Researcher: The starting design is a 68-residue minibinder against holo-[acyl-carrier-protein] synthase.

Target sequence: MIYGIGTDICDLRRIAATFERQGERFAHRVLSDAEFAVWKARSERWPKRGLSYLATRFSAKEAFSKAIGLGMRMPMSWRLCEIANLRSGKPVIVLHGELKEWFEARGLTAHVTVTDETEYAASFVVVEKL

Starting design: MTENEKIVQAVLDGLKRKFQKADDEIQREAGGISKEETQERKRRNKRLSNAFIKKSKEILRPVLEKNS

Structure prediction before any mutation:
Amino acid sequence: MIYGIGTDICDLRRIAATFERQGERFAHRVLSDAEFAVWKARSERWPKRGLSYLATRFSAKEAFSKAIGLGMRMPMSWRLCEIANLRSGKPVIVLHGELKEWFEARGLTAHVTVTDETEYAASFVVVEKL
Amino acid sequence: MTENEKIVQAVLDGLKRKFQKADDEIQREAGGISKEETQERKRRNKRLSNAFIKKSKEILRPVLEKNS
């Protein structure tokens, strides 16, 4: 059964502007430790790919927050909602801490897709209850 | 058309409307950009929309079909 659906369209230019004002503190606030390490490695080699990585994670986490019906209210948080990739490149949602416990206690599972271009990233999340 | 196909289409139509809203904002913000740059932005936005809608359908349809 579908528990919820969430979408988000993120303007990369606004992400870039926020990053210009706040620097790495912005990335650290949005990204899990694992994601931050990936972001930093990409940004050192390819700044545009670093920006895309940050924007896609921001967008996917916004979409997830809407799909579970919490927005950014506890236990939902940026750092507890990690967007990882399988070896195939398929994105998956990896939850941590209290958010993981909340989600699993409800028998929920999530599916995510992320797509990006020059100006925008878009994310779509489906949460189902098993 | 099945009930599940109608649901999928309604969700995808909603996503399409969100992209149209974003594209409209590009037009309002883009004062002073060339006709060529405007067209290129529209082309990129269309490519993004098409890819996003396709990928969203691929994850939504199987979930709905489980519950048929």
């Amino acid at each position: 059964m579908i528990y919820g659906i969430g979408t988000d369209i993120c303007d990369l230019r606004r992400i870039a502007a926020t990053f210009e004002r706040q620097g790495e503190r912005f990335a650290h606030r949005v990204l899990s430790d694992a994601e931050f390490a990936v972001w930093k490695a990409r940004s050192e080699r390819w700044p545009k790919r670093g920006l895309s990585y940050l924007a896609t994670r921001f967008s996917a986490k916004e979409a997830f927050s809407k799909a579970i019906g919490l927005g950014m209210r506890m236990p939902m948080s940026w750092r507890l909602c990690e967007i990882a990739n399988l070896r195939s490149g398929k994105p998956v949602i990896v939850l941590h801490g209290e958010l993981k416990e909340w989600f699993e206690a409800r028998g929920l599972t999530a599916h995510v897709t992320v797509t990006d271009e020059t100006e925008y990233a878009a994310s779509f999340v489906v949460v189902e209850k098993l | 058309m099945t009930e599940n196909e109608k649901i999928v289409q309604a969700v995808l139509d909603g996503l399409k409307r969100k992209f149209q809203k974003a594209d409209d904002e590009i037009q309002r913000e883009a004062g002073g950009i060339s006709k060529e740059e405007t067209q290129e932005r529209k082309r990129r936005n269309k490519r993004l929309s098409n890819a996003f809608i396709k990928k969203s359908k691929e994850i939504l349809r199987p979930v709905l079909e489980k519950n048929s």

How does it sit?

Modeller: All structures and binding outcomes here are predicted, and none is measured. Two binder helices lie across the target's strands. On helix 1, Val11, Leu15, Phe19 and Ala22 cover a strip including target Phe124, Thr7, Ile9 and Tyr120. On helix 2, Leu48, Phe52, Lys55 and Ile59 rest along target His111 to Val126. Salt bridges flank this core.

Researcher: With that design as the parent, does the first trial, R44N, outperform it?

Modeller: No, predicted binding is on par, so the parent stays. Arg44 on binder helix 2 touches target Thr118 and forms a salt bridge with target Glu119, whereas the shorter asparagine only grazes that loop. Binder Arg41 comes to rest against the glutamate, which may compensate.

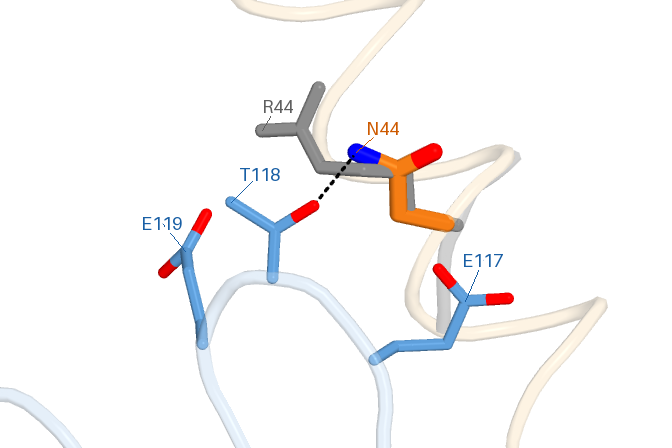
R44N beside target Glu117, Thr118 and Glu119, with the old side chain gray, the new one orange and target residues blue. These views use one predicted model apiece and draw its polar contacts as dashes; the text follows the consensus of the predictions, so the two can differ.

Researcher: Does I59R make the binder stick better?

Modeller: No, predicted binding is far worse. Binder Ile59 nestles among target His111, Val112, Thr113, Phe124 and Val126. Arginine hydrogen-bonds to the backbone of target Val112, but gives up much of that packing and brings its positive charge near target Lys90. Both changes probably hurt.

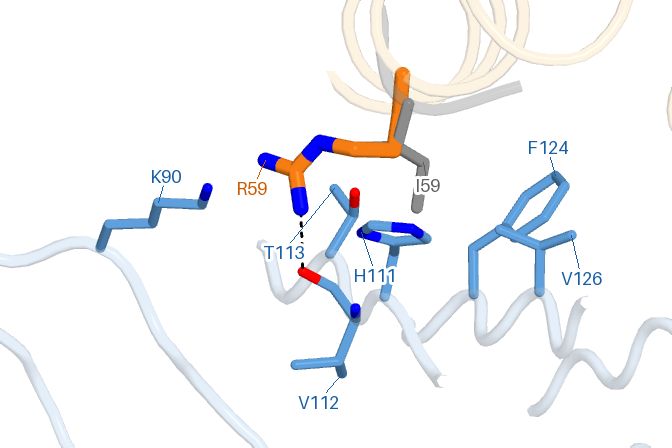
I59R among target Lys90, His111, Val112 and Phe124.

Researcher: Does R41Y weaken or strengthen binding?

Modeller: It weakens predicted binding sharply. Tyrosine on helix 2 removes a like-charge pairing with target Arg13 and leans on target Glu119, which sounds helpful. However, binder Glu29 loses its salt bridge to that arginine, possibly explaining the cost.

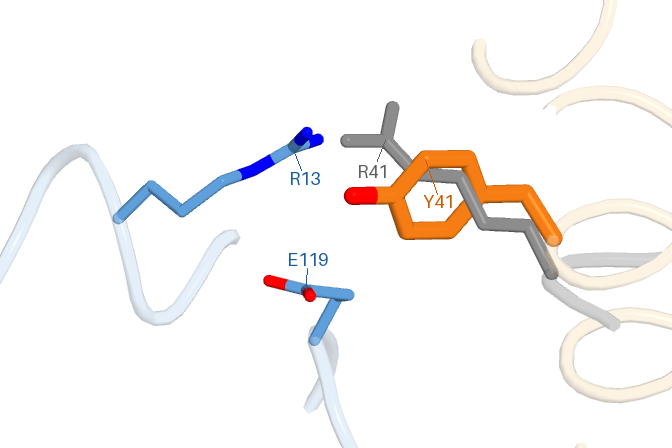
R41Y near target Arg13 and Glu119.

Researcher: Is it fair to say K55V beats the parent?

Modeller: No, it is predicted to fall far short. Binder Lys55 lies against target Thr113, perhaps using a reach that valine lacks. The valine cannot be placed reliably, so its contacts offer no explanation.

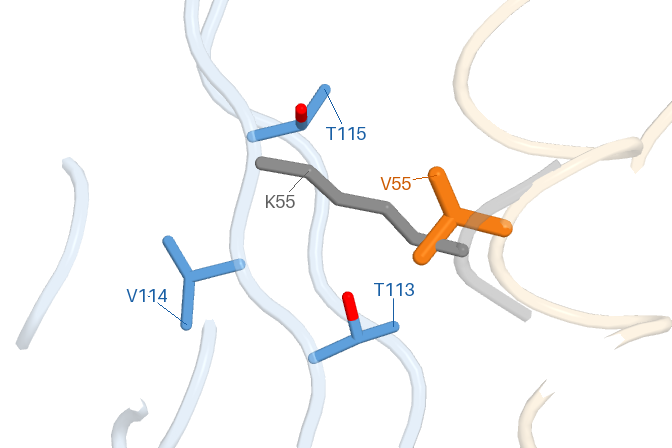
K55V beside target Thr113, Val114 and Thr115.

Researcher: Does A51N/I59Y improve the hold?

Modeller: No, modelled binding stays roughly where it was. Binder position 51 only brushes target Thr115 with either residue. Tyrosine keeps target Thr113 but trades the rest of isoleucine's site for target Lys90 and Pro91, while helix 1 gains contacts with target Ile2 and Phe124. Gains may offset losses.

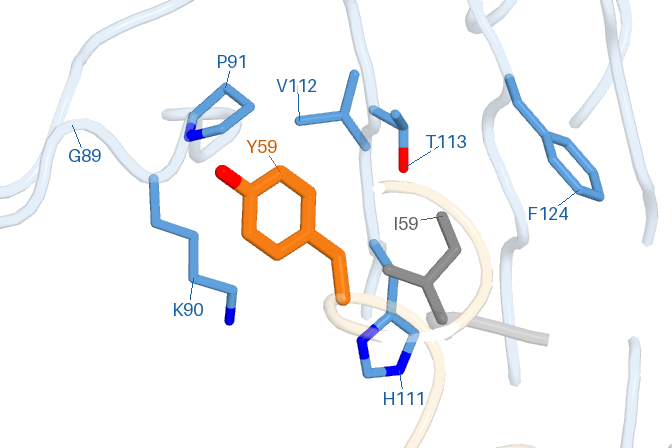
I59Y among target Lys90, Pro91, Thr113 and Phe124.

Researcher: Which way does R47Q/L48K move binding?

Modeller: It weakens it in the prediction. Glutamine drops binder Arg47's salt bridge to target Glu117. Lysine forms its own bridge there, but loses leucine's packing against target Thr115, Asp116 and Tyr120. Either swap could be responsible.

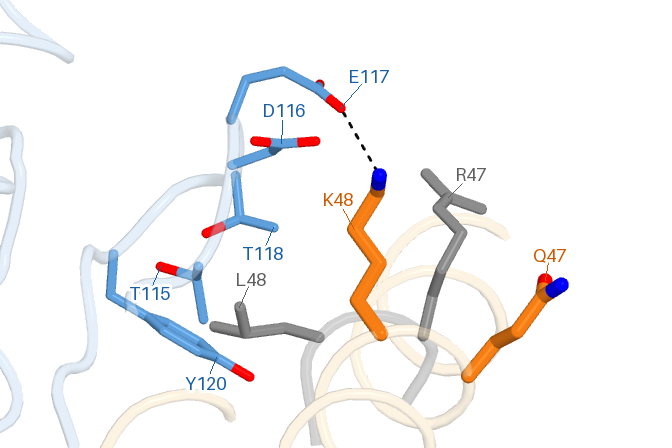
R47Q/L48K beside target Thr115, Glu117, Thr118 and Tyr120.

Researcher: Does A22Y/I59V outperform the parent?

Modeller: No, the two are predicted to be level. Tyrosine keeps alanine's contact with target Tyr120 and adds packing and a backbone hydrogen bond at target Ile9. Valine, though smaller than isoleucine, still reaches target His111, Thr113 and Phe124, which may suffice.

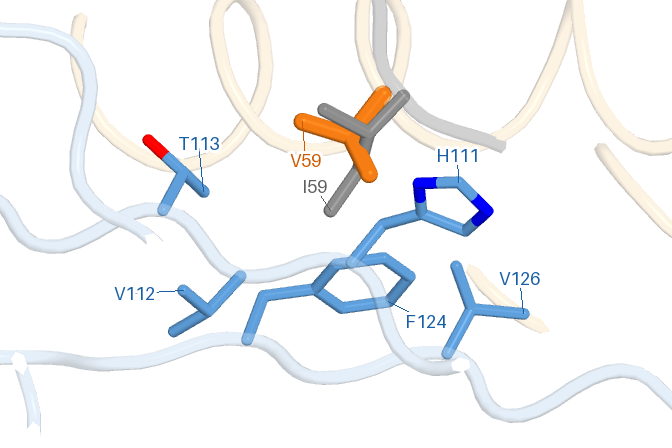
I59V among target His111, Thr113, Phe124 and Val126.

Researcher: Does A22Y alone make it stick better?

Modeller: No, expected binding is about the same. The ring meets target Ile9 as well as Tyr120, while binder Lys18 loses its packing against target Thr7. This also suggests that I59V is roughly neutral alongside it. The starting design remains the parent.

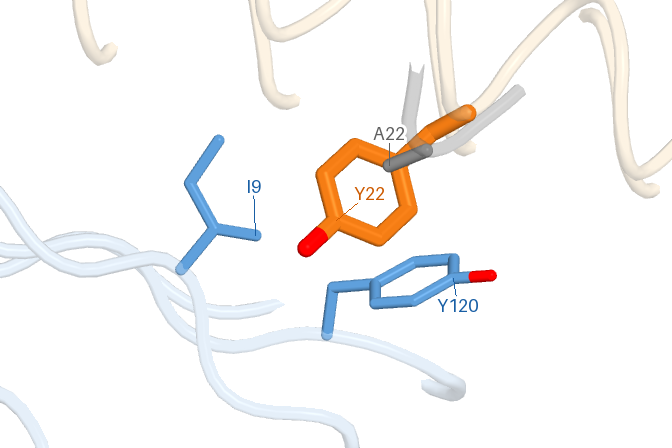
A22Y beside target Ile9 and Tyr120.

Researcher: Does K66R/N67H weaken or strengthen binding?

Modeller: It strengthens predicted binding, and this variant becomes the parent. At the end of helix 2, arginine preserves lysine's salt bridge to target Glu128. Histidine keeps asparagine's hydrogen bond to the backbone of target Met1, adds one to target Glu128, and rests against target Met1 and Leu130. Those additions could explain the gain, though the trial does not separate the swaps.

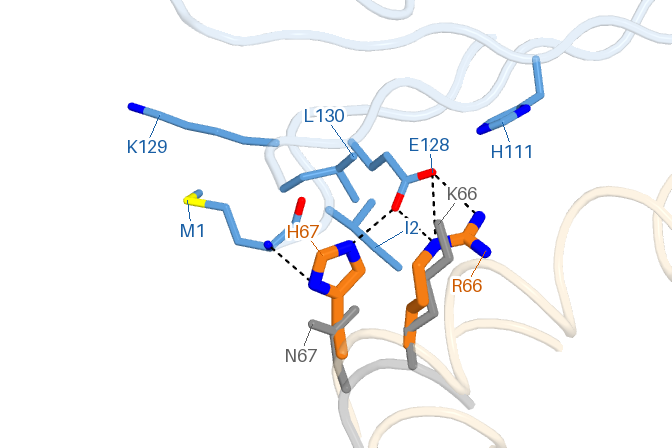
K66R/N67H near target Met1, Glu128 and Leu130.

Researcher: Does H67I beat this new parent?

Modeller: No, it is predicted to underperform. Isoleucine touches target Met1 and Ile2, but its side chain cannot make histidine's hydrogen bonds, and contact with target Leu130 goes. The site seems to reward polar bonding together with packing.

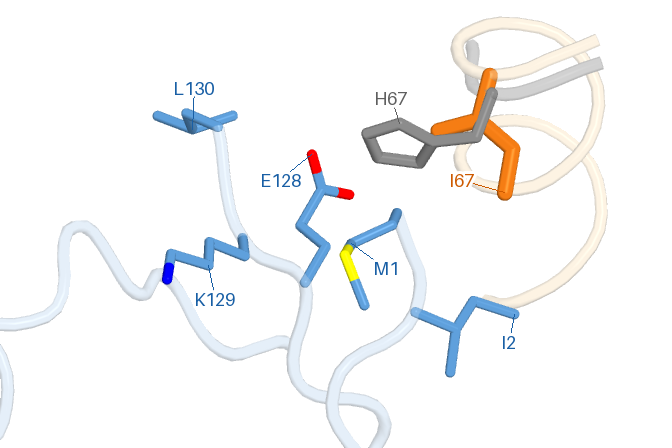
H67I near target Met1, Ile2, Glu128 and Leu130.

Researcher: Does L15V tighten the hold?

Modeller: Yes, computed binding improves, and the swap is carried forward. Both side chains sit against target Thr7. Binder Asn4 gains contact with target Ile2, while binder Val11 and Leu64 lose target Phe124 and Ile2, respectively. These shifts do not clearly explain the gain.

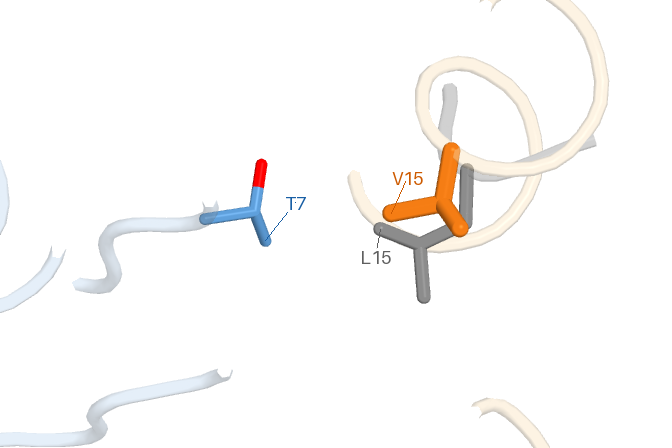
L15V beside target Thr7.

Researcher: Is binding weaker or stronger with F19Y?

Modeller: Much weaker, by prediction. Either ring on helix 1 meets target Ile9, but binder Phe52 shifts from target Thr115 toward Thr7. The added hydroxyl may be hard to accommodate in this nonpolar core, disturbing nearby packing.

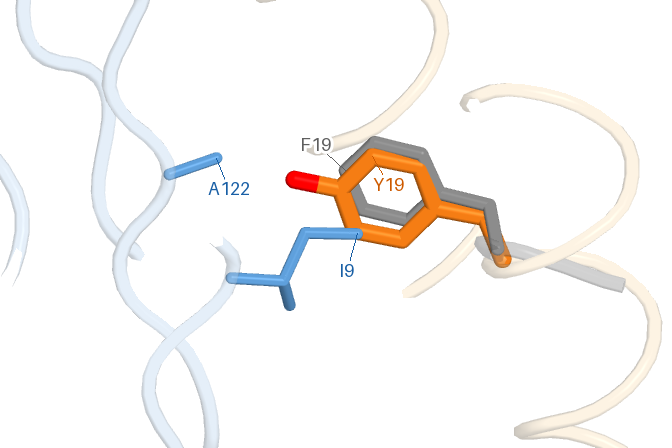
F19Y beside target Ile9 and Ala122.

Researcher: Does A22V outperform the parent?

Modeller: Yes, it is predicted to bind better, and it becomes the parent. Valine touches target Tyr120 just as alanine does, and binder Arg44 loses contact with target Thr118. A modestly larger nonpolar group may fit more snugly than alanine or bulky tyrosine, although no new contact shows this.

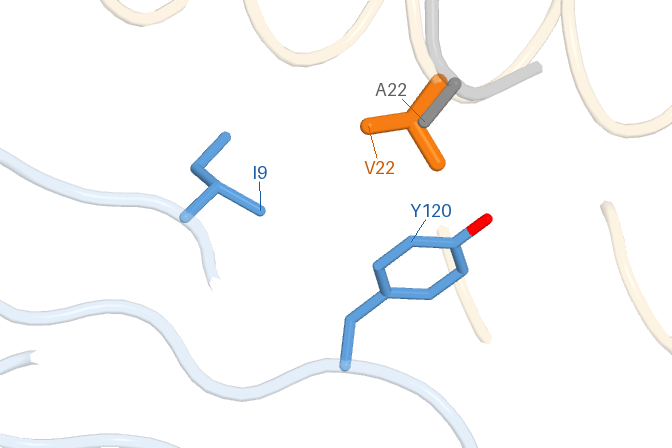
A22V beside target Ile9 and Tyr120.

Researcher: Does F19Y/K55M make the binder stick better?

Modeller: No, modelled binding is far worse. Tyrosine now only skims target Ile9. Methionine stays against target Thr113 but loses lysine's hydrogen bond to the backbone of target Val114. Since F19Y alone is very costly, methionine's share is unclear.

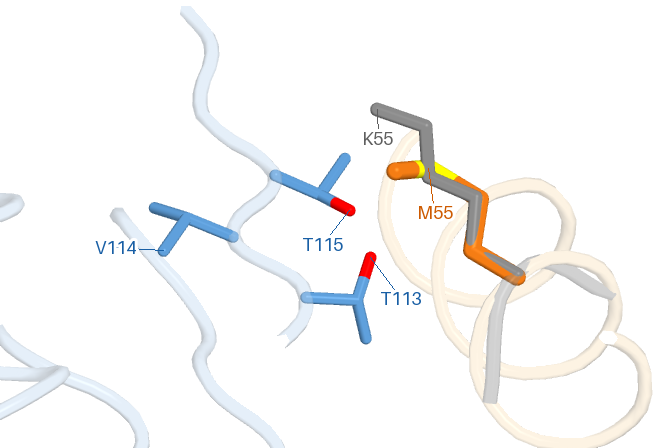
K55M beside target Thr113, Val114 and Thr115.

Researcher: Does I26M/I59G weaken or strengthen binding?

Modeller: It greatly weakens predicted binding. Binder Ile26 only grazes target Tyr120, and methionine finds no lasting partner. Glycine removes the side chain covering target His111, Val112, Thr113 and Phe124, and tends to destabilize helices. It is the likelier cause, though neither swap is tested alone.

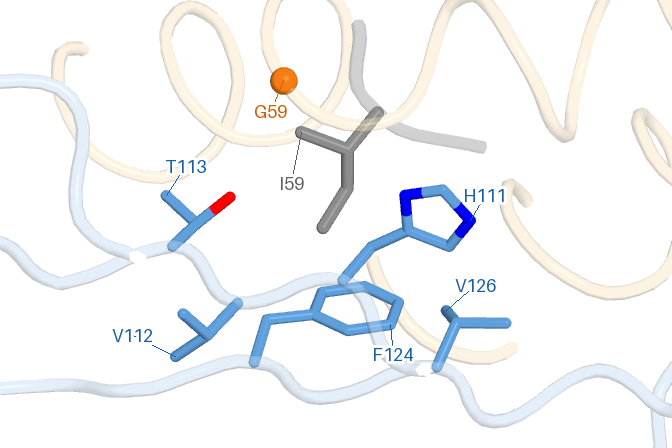
I59G among target His111, Val112, Thr113 and Phe124.

Researcher: Does E29Q/H67I come out ahead of the parent?

Modeller: No, it is predicted to trail far behind. Neutral glutamine loses the salt bridge to target Arg13, and isoleucine again forfeits the hydrogen bonds to target Met1 and Glu128. The drop exceeds that of H67I alone, suggesting the bridge matters, though the parents differ.

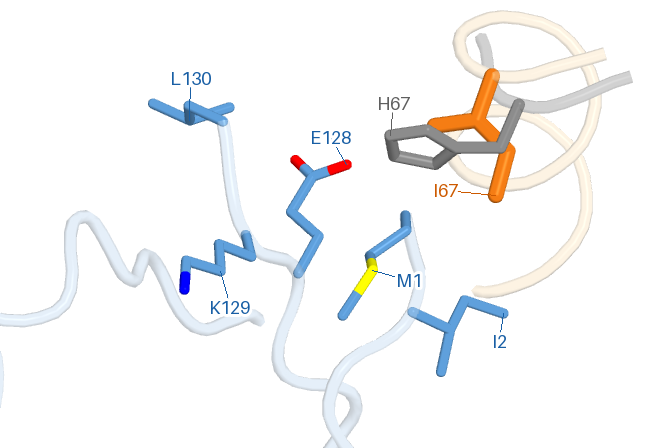
H67I beside target Met1, Ile2 and Glu128.

Researcher: Does V15H improve binding?

Modeller: No, expected binding holds about steady, so valine stays. Histidine keeps the contact with target Thr7 and reaches target Phe124, while binder Lys18 loses a hydrogen bond to that threonine. The changes may cancel.

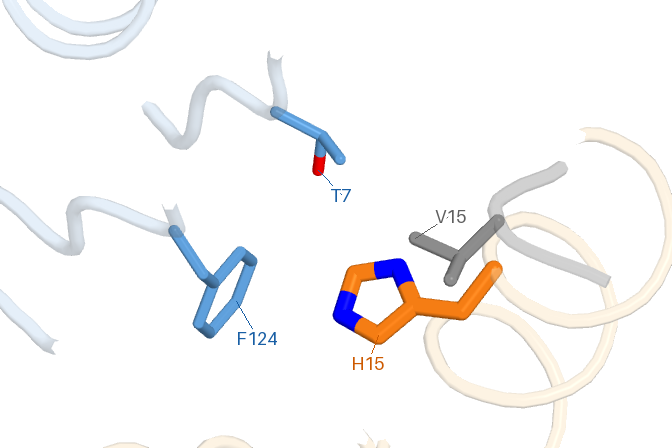
V15H beside target Thr7 and Phe124.

Researcher: Does F52D weaken or strengthen it?

Modeller: It weakens predicted binding severely. The ring of binder Phe52 spans target Thr115, Ala122, Ser123 and Phe124, whereas aspartate reaches only the alanine. It probably leaves a gap and buries a charge against a largely nonpolar surface.

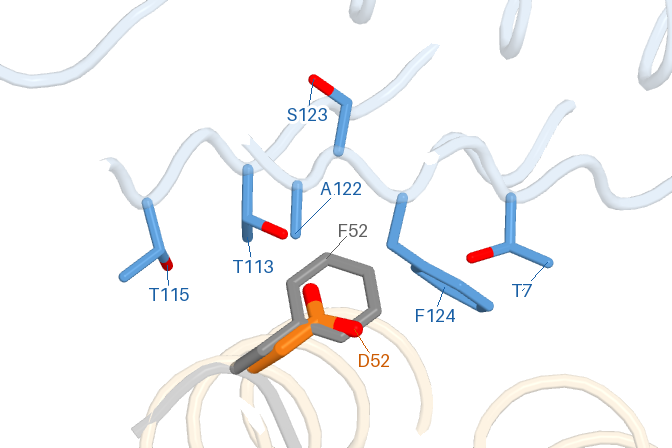
F52D among target Thr115, Ala122, Ser123 and Phe124.

Researcher: Which design is best overall?

Modeller: The one carrying L15V/A22V/K66R/N67H. It is predicted to bind far better than the start, with a confidently modelled interface.

Final design: MTENEKIVQAVLDGVKRKFQKVDDEIQREAGGISKEETQERKRRNKRLSNAFIKKSKEILRPVLERHS

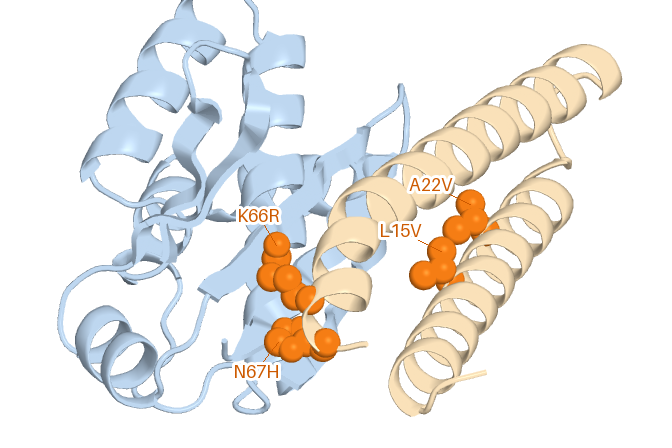
The final complex, with the target pale blue, the binder pale orange and side chains that differ from the start as orange spheres.

Researcher: What does this target want from a binder?

Modeller: The predictions favor a nonpolar core over its strands, with phenylalanine at binder positions 19 and 52 and probably leucine at 48. Binder position 59 suits a hydrophobic side chain: isoleucine, with valine or tyrosine tolerated in paired swaps. Valine is favored at binder positions 22 and 15, although histidine does about as well at 15.

Around that core, they favor binder Lys55 reaching target Thr113 and Val114, binder Glu29 paired with target Arg13, and binder Arg41 left in place. Binder Arg66 and His67 suit the site where the target's chain ends meet, while binder Arg44's salt bridge appears dispensable.

They argue against aspartate at binder position 52, arginine or probably glycine at 59, tyrosine at 19 or 41, valine at 55, and trading the hydrogen bonds at 67 for nonpolar contact alone.